Scientist: Here are the two sequences we're discussing. The first is the target, a carrier domain-containing protein from the Terrabacteria group; the second is an antibody Fv with a heavy chain and a light chain.
Target: MYEEKIKKDLYKILCNVYSSSDKIKNISPDTDFKKEGMDSIMFVELIIEIENHFKIDFPYEKMTLKQAGSIKAICEIISSLKYCKETAND
Starting binder: VH: QVQLQESGPGLVEPSGTLSLTCAVSGGSVSSGAVWTWVRQTPGTGLEWIGEIFPFGPPDYNPSLKSRVTISVDKSKNQFSLKLSSVIAADTAAYYCARDNTRILSIEYWGQGTLVTVSS VL: DIQMTQSPSSLSASVGDRVSITCRASQNISNNLNWYQQKPGKAPKLLINAATSLQSGVPSRVSGSGSGTDFTLTISSLQSEDFATYYCQQDGAYPLTFGQGTKVEIK

Predicted complex (target, then binder):
């Protein structure tokens, strides 16, 4: 429900960051951004756009391409921040 | 400035297919924007029909999903709506629209076109 | 589907009045709430996105507040151009859904 819309919004944001909409065709939720040519400058742009759109403070400890290098990884982080699970299961 | 204009038949027979086209000017349908159809009646108000992002499959309102197709024609710089097996309840003003790619909310709208389903 | 319930369905007001319109979502939508204004024969016009963010060209007398499930649109001093129908719309989950609308009429 929420995850599908968050992923769609992330695709839209990625389209802005890559400046070339053709790159988005080859990106799935599991695609590693680093392997698709994202450098550290682009990653900072992505994080800024995410913070502005979702009105969140992206966790500093996860602000790396290793921790947040795919749509799936970022979607999990955003879901946790905006839609806190009712009760911890872990 | 992007501009959107709906076109198509204003009258459709019951069980027929409603077919509308949205002409895009001042921008490209192949951009990273989201292209949307919304309809409006006095009885049901505004209803999101669905949307298409050029790099993925369309998303449709589940209430219409079995009858609706949204597609893009890049060569004509247009996107379209088809709604099959129409009934009287499909009588509405139909709007095409586009998001603002910076804020991700629907902002740019066509002027709307009335489609009547009657025998 | 996330149901959006607006209140009131209509109101009558005079120029200079403060008016408020509420919108309740059936589920948490965080700040994913837009407000639209619509005049007869025209397409909706986006006023506010993300619950509180005023669009360019929208007068400062218009404001939005709330998050989660309860949202408010406020017009602090109603002007003649503000007589219209107002809709809230959520874009936090598919399908995107609209409130039923609130018609603001001249008294």
């Amino acid at each position: 429900m929420y995850e599908e819309k968050i992923k769609k919004d992330l695709y839209k944001i990625l389209c802005n960051v890559y400046s070339s909409s053709d790159k988005i065709k080859n990106i799935s939720p599991d695609t590693d951004f680093k392997k698709e040519g994202m450098d550290s400058i682009m990653f900072v742009e992505l994080i800024i756009e995410i913070e502005n759109h979702f009105k969140i403070d992206f966790p500093y400890e996860k602000m790396t391409l290793k921790q947040a290098g795919s749509i799936k990884a970022i979607c999990e982080i955003i879901s946790s921040l905006k839609y806190c699970k009712e009760t911890a299961n872990d | 400035q992007v501009q959107l204009q709906e076109s198509g038949p204003g009258l459709v027979e019951p069980s027929g297919t409603l077919s509308l086209t949205c002409a895009v000017s001042g921008g490209s349908v192949s951009s990273g924007a989201v292209w949307t159809w919304v309809r409006q009646t006095p009885g049901t108000g505004l209803e999101w029909i669905g949307e298409i992002f050029p790099f993925g499959p369309p998303d449709y309102n589940p209430s219409l999903k079995s009858r609706v197709t949204i597609s893009v024609d890049k060569s004509k710089n247009q996107f379209s709506l088809k709604l099959s097996s129409v009934i009287a309840a499909d009588t509405a003003a139909y709007y095409c629209a586009r998001d603002n790619t910076r804020i991700l909310s629907i902002e740019y709208w066509g002027q709307g076109t009335l489609v009547t389903v009657s025998s | 589907d996330i149901q959006m319930t607006q209140s009131p369905s209509s109101l009558s007001a005079s120029v200079g009045d403060r008016v408020s319109i509420t919108c309740r979502a059936s589920q948490n939508i965080s700040n994913n709430l837009n407000w639209y204004q619509q005049k007869p024969g025209k397409a909706p016009k986006l006023l506010i996105n993300a619950a509180t963010s005023l669009q360019s060209g929208v007068p400062s007398r218009v404001s939005g507040s709330g998050s989660g499930t309860d949202f408010t649109l406020t017009i602090s001093s109603l002007q003649s151009e503000d007589f219209a129908t107002y809709y809230c719309q959520q874009d936090g989950a598919y399908p995107l859904t609209f409130g039923q609308g609130t018609k603001v009429e001249i008294k």
What does the site look like?

Colleague: It is mostly helical and rich in lysine. The heavy chain covers target K8, K12, C15, I24, K25 and H53, using F53, F55 and L104 for packing and E51, D59 and D99 for charge. The light chain covers target M1 to K8, plus K55, K82 and Y83. Numbering is sequential along each chain, not an antibody scheme. The structures and the rankings alike come from computation at the binding interface, not from measurement. Each step modifies the template, the best-ranked design so far.

Scientist: Take light-chain I29V/A93I first. I29 only grazes target Y83, while A93 packs against target M1. Does extra bulk at 93 pay for a smaller residue at 29?

Colleague: No, the pair is strongly disfavored by the calculation, and the template stays as it is. I93 now rests on target Y2 instead of M1, V29 still only grazes Y83, and light-chain I2 loses its packing on M1. The larger side chain may disturb the fit around M1, though the two swaps can't be separated.

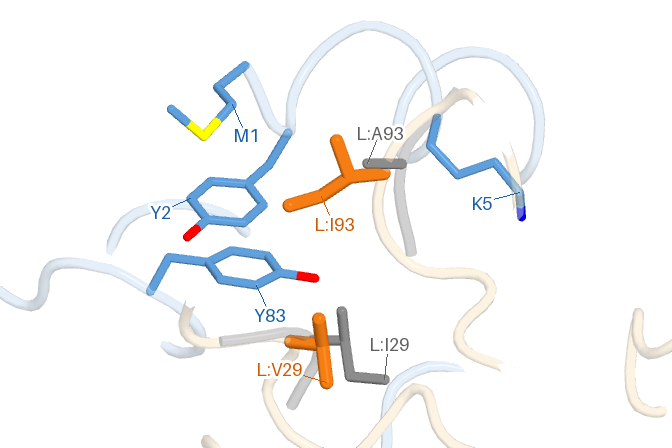
Light-chain A93I and I29V near target M1, Y2, K5 and Y83, with the old side chains gray, the new ones orange and the target blue. Throughout, dashed lines are the polar contacts of just the one model drawn; a bond that most other predictions lack is treated as absent in the text.

Scientist: Next, heavy-chain T101Y with light-chain D91L. Both old residues reach the target through their backbones: T101 hydrogen-bonds to target N16, and D91 to target K5.

Colleague: This step is computed to be neither favorable nor unfavorable, so the template is kept. Y101 packs on target N16 and its backbone bonds to H53 instead. L91 keeps the backbone bond to K5, as expected when the side chain isn't making the contact. Heavy-chain E51 loses its salt bridge with target K8, which may offset the added packing.

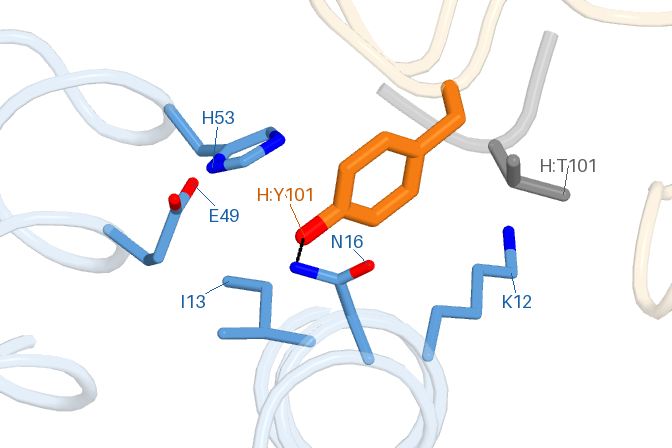
Heavy-chain T101Y, with target K12, I13, N16, E49 and H53.

Scientist: What about light-chain N32D/G92S? N32 hydrogen-bonds to target Y83, and G92 has no side chain, so it makes only slight contact with target Y2, K5 and Y83.

Colleague: The pair ranks higher and becomes the template. D32 keeps the bond to Y83 and adds a salt bridge with target K82; S92 packs on Y2 and Y83 and hydrogen-bonds to Y83. A negative charge beside a lysine is a likely contributor, but S92 arrives with it, so the credit is shared. The gain comes despite losing the E51 salt bridge with K8.

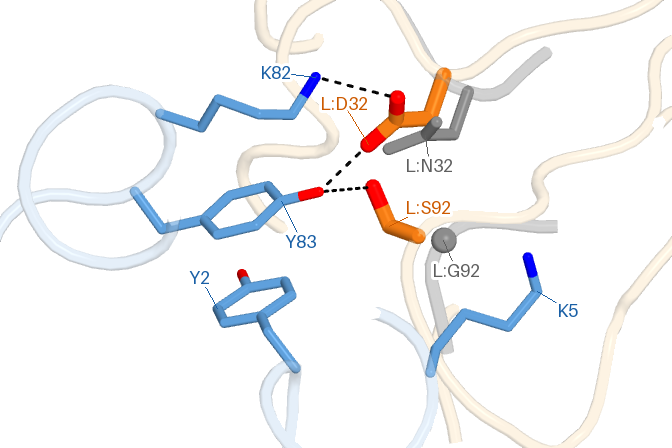
Light-chain N32D and G92S, with target Y2, K5, K82 and Y83.

Scientist: Now heavy-chain F53Y/D99Y. F53 packs on target Y11, K12 and C15, and D99 sits close to target K12.

Colleague: That one ranks lower, so both swaps are dropped. Y53 keeps the packing and gains a hydrogen bond to K12, and Y99 packs on K12, yet the whole binder shifts. Heavy-chain D59 loses its salt bridge with target K8. Giving up the negative charge at 99 is a plausible cost beside a lysine, but the shift prevents a clean assignment.

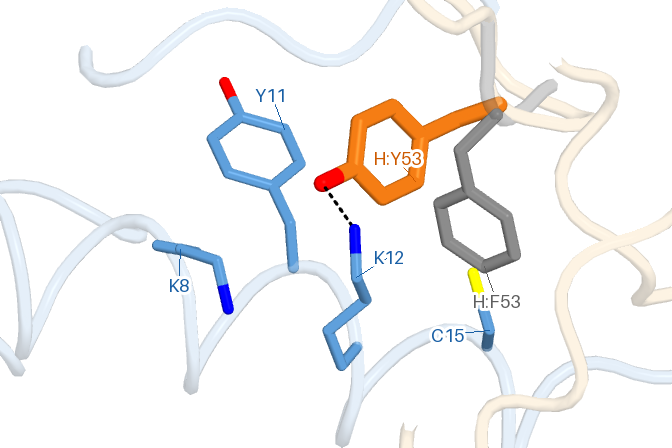
Heavy-chain F53Y, with the old binder laid onto the new pose and target K8, Y11, K12 and C15 drawn.

Scientist: Light-chain N31E/S92T is next. N31 packs on target K55 and hydrogen-bonds to target K82; S92 packs on target Y2 and Y83 and bonds to Y83. Wouldn't an acid suit those lysines?

Colleague: On charge alone it might, but the step is disfavored by the calculation and the template is unchanged. E31 only grazes K55 and shows no salt bridge, while T92 keeps its packing but loses the hydrogen bond. The likely reason is lost polar contacts: a negative charge helps only if it actually reaches its partner.

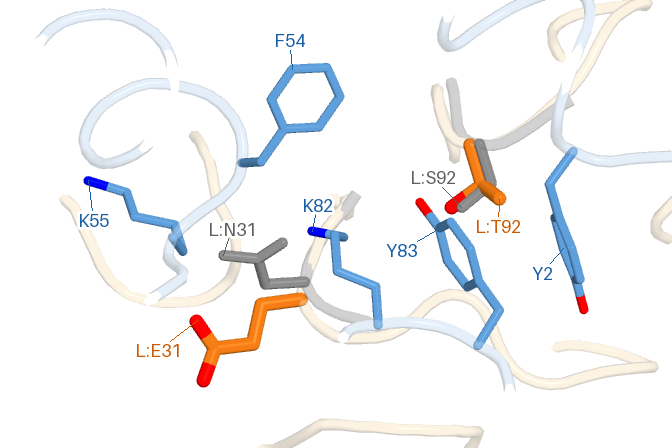
Light-chain S92T and N31E, with target Y2, F54, K55, K82 and Y83.

Scientist: Then a triple: heavy-chain G32L with light-chain N31S/S92R. G32 lies near target C15 with little contact, and N31 and S92 make the contacts you just described.

Colleague: It ranks much lower, and none of the three is carried forward. The predicted complex is too uncertain for its new contacts to be read. R92 would bring positive charge toward target K82, which could be unfavorable, but nothing here isolates it from the other two swaps.

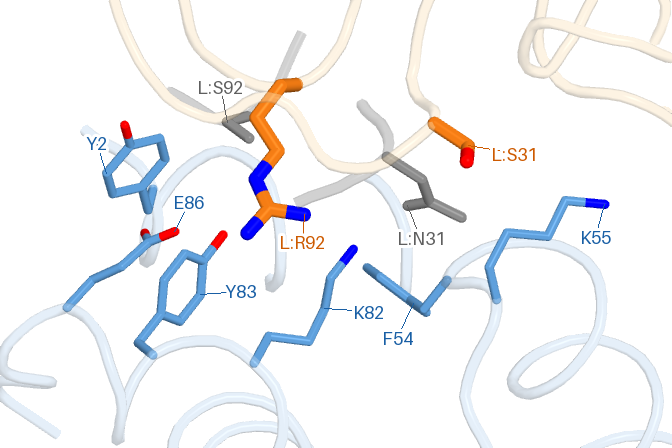
Light-chain S92R and N31S, with target Y2, F54, K55, K82, Y83 and E86.

Scientist: Heavy-chain G32N/G56T/L104F also changes three positions. G32 still has little contact, G56 has no steady one, and L104 packs on target D9, K12, I13 and H53.

Colleague: The calculation favors this trio, which becomes the template. N32 packs on target C15, T56 packs on target K8 and Y11 and hydrogen-bonds to K8, and F104 holds the same neighbors as leucine did. Side chains replacing two glycines probably fill unused space, with a broader aromatic surface at 104. Which swap matters most is unresolved.

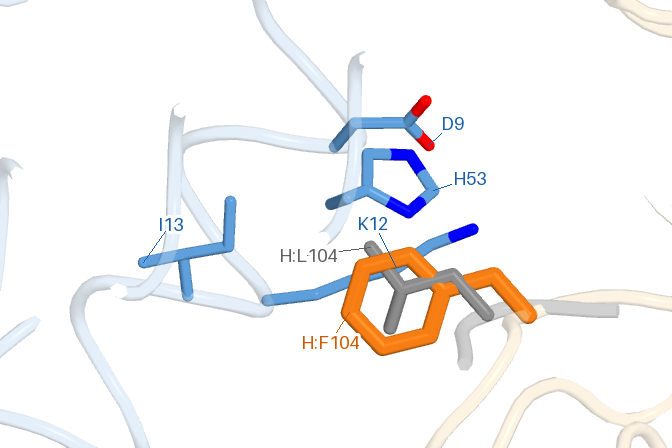
Heavy-chain L104F, with target D9, K12, I13 and H53.

Scientist: How about heavy-chain F55Y/T56L plus light-chain S30V? F55 packs on target S21 and K25, T56 has its new contacts with K8 and Y11, and S30 packs on target Y83.

Colleague: There is no real change in rank, so the template holds. Y55 packs on target I24 and K25, L56 still packs on K8 and Y11 without the hydrogen bond, and V30 packs on K82 and Y83. Light-chain N31 loses its contacts with K55 and K82. Retained packing may be balancing the lost polar contacts.

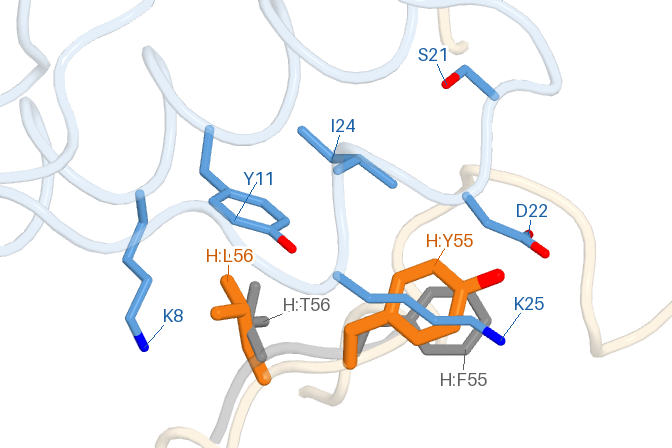
Heavy-chain F55Y and T56L, with target K8, Y11, S21, D22, I24 and K25.

Scientist: And heavy-chain F53P with light-chain S92L? F53 packs on target Y11, K12 and C15; S92 packs on Y2 and Y83 and hydrogen-bonds to Y83.

Colleague: Computed to be very unfavorable; the template keeps F53 and S92. The model gives no dependable placement, so there are no new contacts to interpret. Proline removes an aromatic ring and stiffens the loop, while leucine can't replace serine's hydrogen bond. Either could hurt.

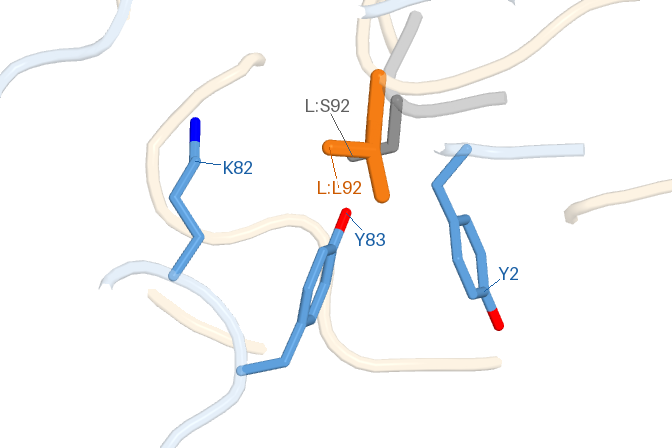
Light-chain S92L, with target Y2, K82 and Y83.

Scientist: Light-chain S92G/Y94F trims two polar groups. S92 has the contacts just mentioned, and Y94 packs on target E4, K5 and K8.

Colleague: The pair ranks level with the template, which remains in place. G92 falls back to slight contact with Y2, K5 and Y83, but F94 packs on the same three residues as tyrosine. That suggests the ring matters more at 94 than its hydroxyl, and that S92 is not indispensable.

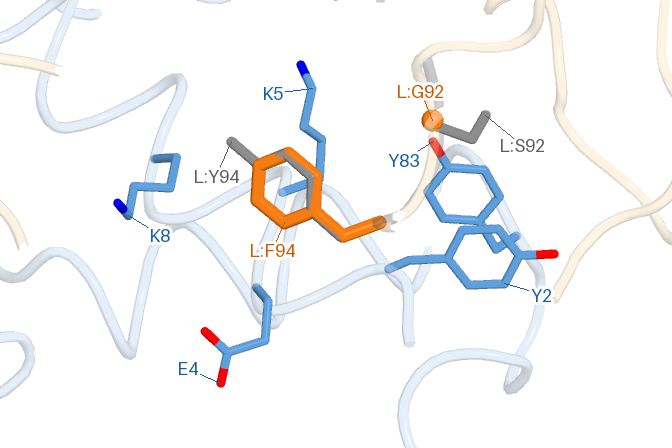
Light-chain Y94F and S92G, with target Y2, E4, K5, K8 and Y83.

Scientist: Next comes heavy-chain F55E with light-chain A93M. F55 packs on target S21 and K25, and A93 on target M1 and Y2.

Colleague: Again the calculation sees no meaningful difference, and the template stands. E55 has no steady contact, while M93 keeps the packing on M1 and Y2. Heavy-chain T56 and P57 lose hydrogen bonds to target K8. The contacts alone don't explain why this comes out even.

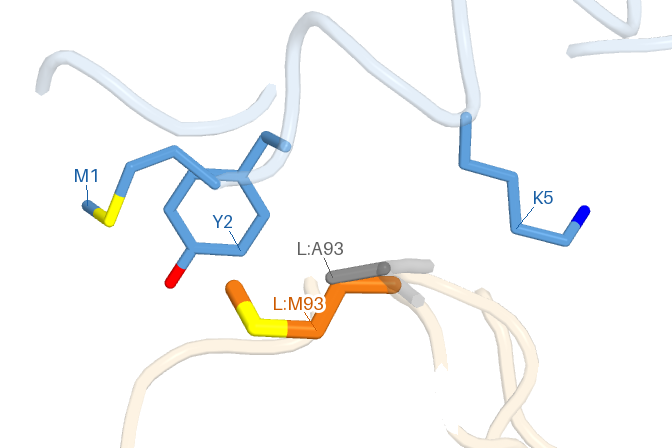
Light-chain A93M, with target M1, Y2 and K5.

Scientist: Heavy-chain T56G and light-chain S92G remove two side chains. T56 packs on target K8 and Y11 and hydrogen-bonds to K8; S92 packs on Y2 and Y83 and bonds to Y83.

Colleague: Taken together, they rank much lower, so both side chains stay in the template. G56 has no steady contact, G92 only grazes target K5, and the binder shifts. Since S92G came out even alongside Y94F, the loss of T56 is the likelier problem, though that comparison isn't a clean isolation.

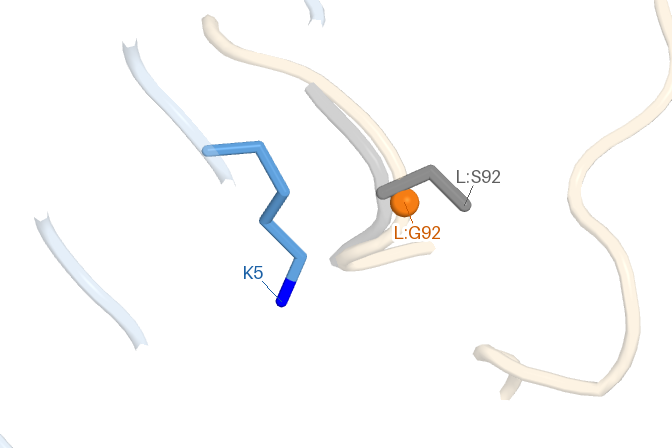
Light-chain S92G, with the old binder laid onto the new pose and target K5 drawn.

Scientist: Heavy-chain T56I with light-chain S92D keeps bulk at 56 and adds charge at 92. The old contacts are the same ones.

Colleague: Even so, it is heavily disfavored by the calculation, and the template is retained. I56 packs on K8, Y11 and I24; D92 packs on Y2 and Y83, bonds to Y83 and forms a salt bridge with K82. But D32 loses its bond to Y83, and N31 loses its bond to K82. A second acid near D32 may upset that polar cluster, though T56I could also contribute.

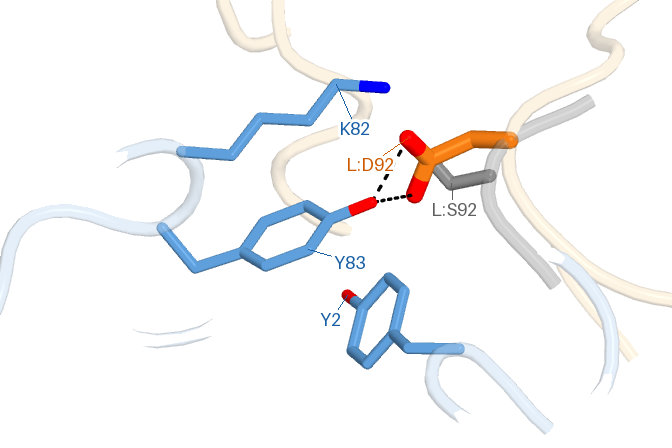
Light-chain S92D, with target Y2, K82 and Y83.

Scientist: Light-chain Q27Y/Y94D, then. Q27 packs on target M1 and hydrogen-bonds to Y2; Y94 packs on E4, K5 and K8.

Colleague: This step ranks far below the template, which is not altered. Y27 keeps M1 but loses the bond to Y2. D94 forms a salt bridge with K8 but gives up the packing on E4 and K5. One charge probably doesn't replace a broad aromatic surface, and target E4 is itself negative.

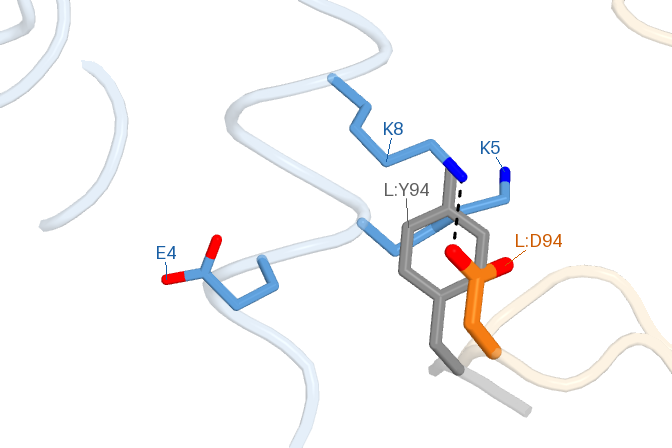
Light-chain Y94D, with target E4, K5 and K8.

Scientist: Heavy-chain P54E/D59P moves an acid along the loop. P54 has no steady contact, while D59 forms a salt bridge with target K8. Isn't that bridge worth keeping?

Colleague: Apparently it can be replaced: the pair is favored and becomes the template. E54 forms a salt bridge with target K25, P59 makes no steady contact, and heavy-chain E51 takes up the salt bridge with K8. Opposite charge at K25 is the likely benefit, while T56 loses its hydrogen bond to K8 but not its packing.

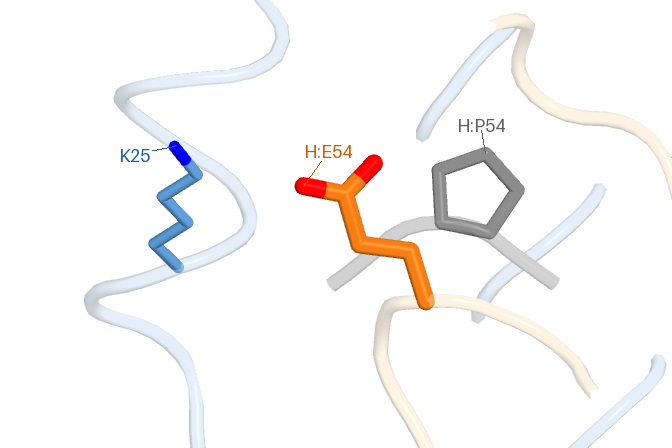
Heavy-chain P54E, with target K25.

Scientist: Heavy-chain D99W and light-chain Y94W both add large rings. D99 forms a salt bridge with target K12, and Y94 packs on E4 and K5.

Colleague: The extra size is computed to be strongly unfavorable, and the template keeps D99 and Y94. W99 packs on K12 and W94 reaches E4, K5 and K8, but E51 leaves K8 to pair with K12. Losing the acid at 99 probably costs more than the packing returns, though W94 could share the blame.

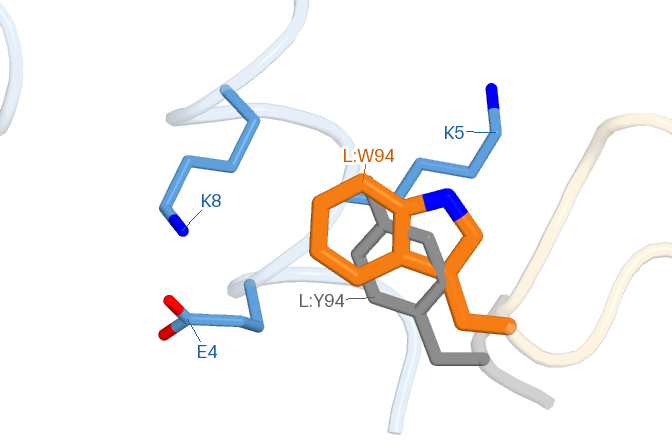
Light-chain Y94W, with target E4, K5 and K8.

Scientist: Heavy-chain F104Y with light-chain Q27F? F104 packs on target D9, K12, I13 and H53, and Q27 on M1.

Colleague: The ranking barely moves, so neither swap is adopted. Y104 and F27 preserve the packing of the residues they replace. Heavy-chain E54 loses its salt bridge with K25, and light-chain S30 its bond to K82. Aromatic packing at 104 seems to tolerate a hydroxyl.

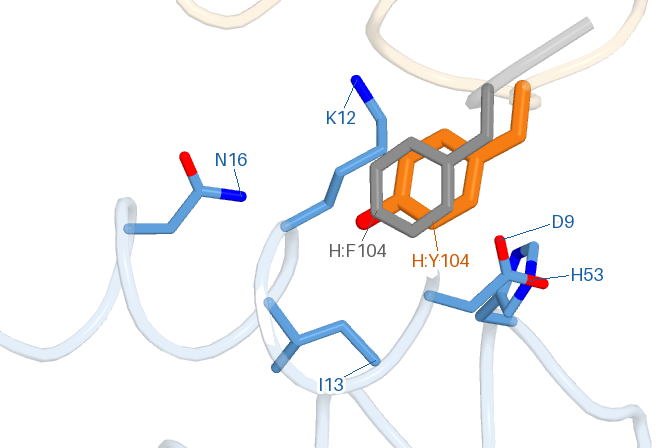
Heavy-chain F104Y, with target D9, K12, I13, N16 and H53.

Scientist: So which design finishes on top?

Colleague: The template after P54E/D59P. It carries heavy-chain G32N, P54E, G56T, D59P and L104F, with light-chain N32D and G92S, and it is predicted to rank far above the start.
Final binder: VH: QVQLQESGPGLVEPSGTLSLTCAVSGGSVSSNAVWTWVRQTPGTGLEWIGEIFEFTPPPYNPSLKSRVTISVDKSKNQFSLKLSSVIAADTAAYYCARDNTRIFSIEYWGQGTLVTVSS VL: DIQMTQSPSSLSASVGDRVSITCRASQNISNDLNWYQQKPGKAPKLLINAATSLQSGVPSRVSGSGSGTDFTLTISSLQSEDFATYYCQQDSAYPLTFGQGTKVEIK

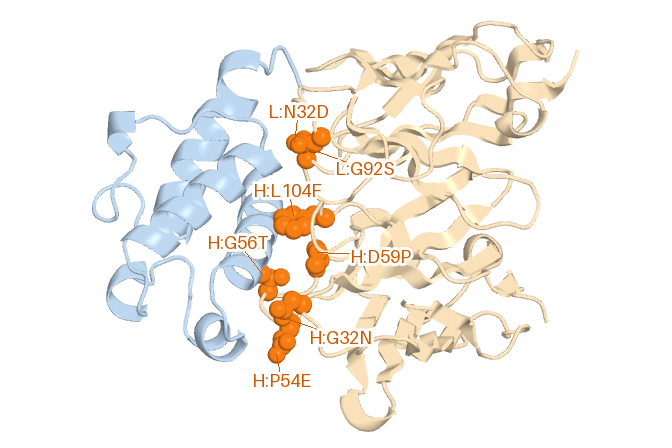
The whole final complex, with the target pale blue, the binder pale orange and the side chains that differ from the start shown as orange spheres.

Scientist: What does this target want from a binder?

Colleague: The predictions favor acids that actually reach its lysines: heavy-chain E51 at K8, E54 at K25 and D99 at K12, with light-chain D32 at K82. Both steps that replace D99 with an aromatic residue rank lower, always alongside another swap. Adding acids indiscriminately is not favored: N31E, S92D and Y94D all sit in losing pairs.

They also favor aromatic packing from heavy-chain F53 and F104 and light-chain Y94. Phenylalanine or tyrosine looks acceptable at 104 and 94, while proline at 53 is a poor bet. Heavy-chain 56 wants a side chain that packs on K8 and Y11: threonine serves, leucine comes out even, and glycine and isoleucine appear only in losing pairs. Heavy-chain 55 looks more tolerant.

On the light chain, N31 is worth keeping for K55 and K82. At 92, small serine is a sensible choice, though glycine can come out even; larger or charged replacements appear only in losing combinations. At 93, alanine works and methionine is tolerated, but isoleucine belongs to a losing pair. Most steps combine swaps, so these are leanings from predictions, not proven rules.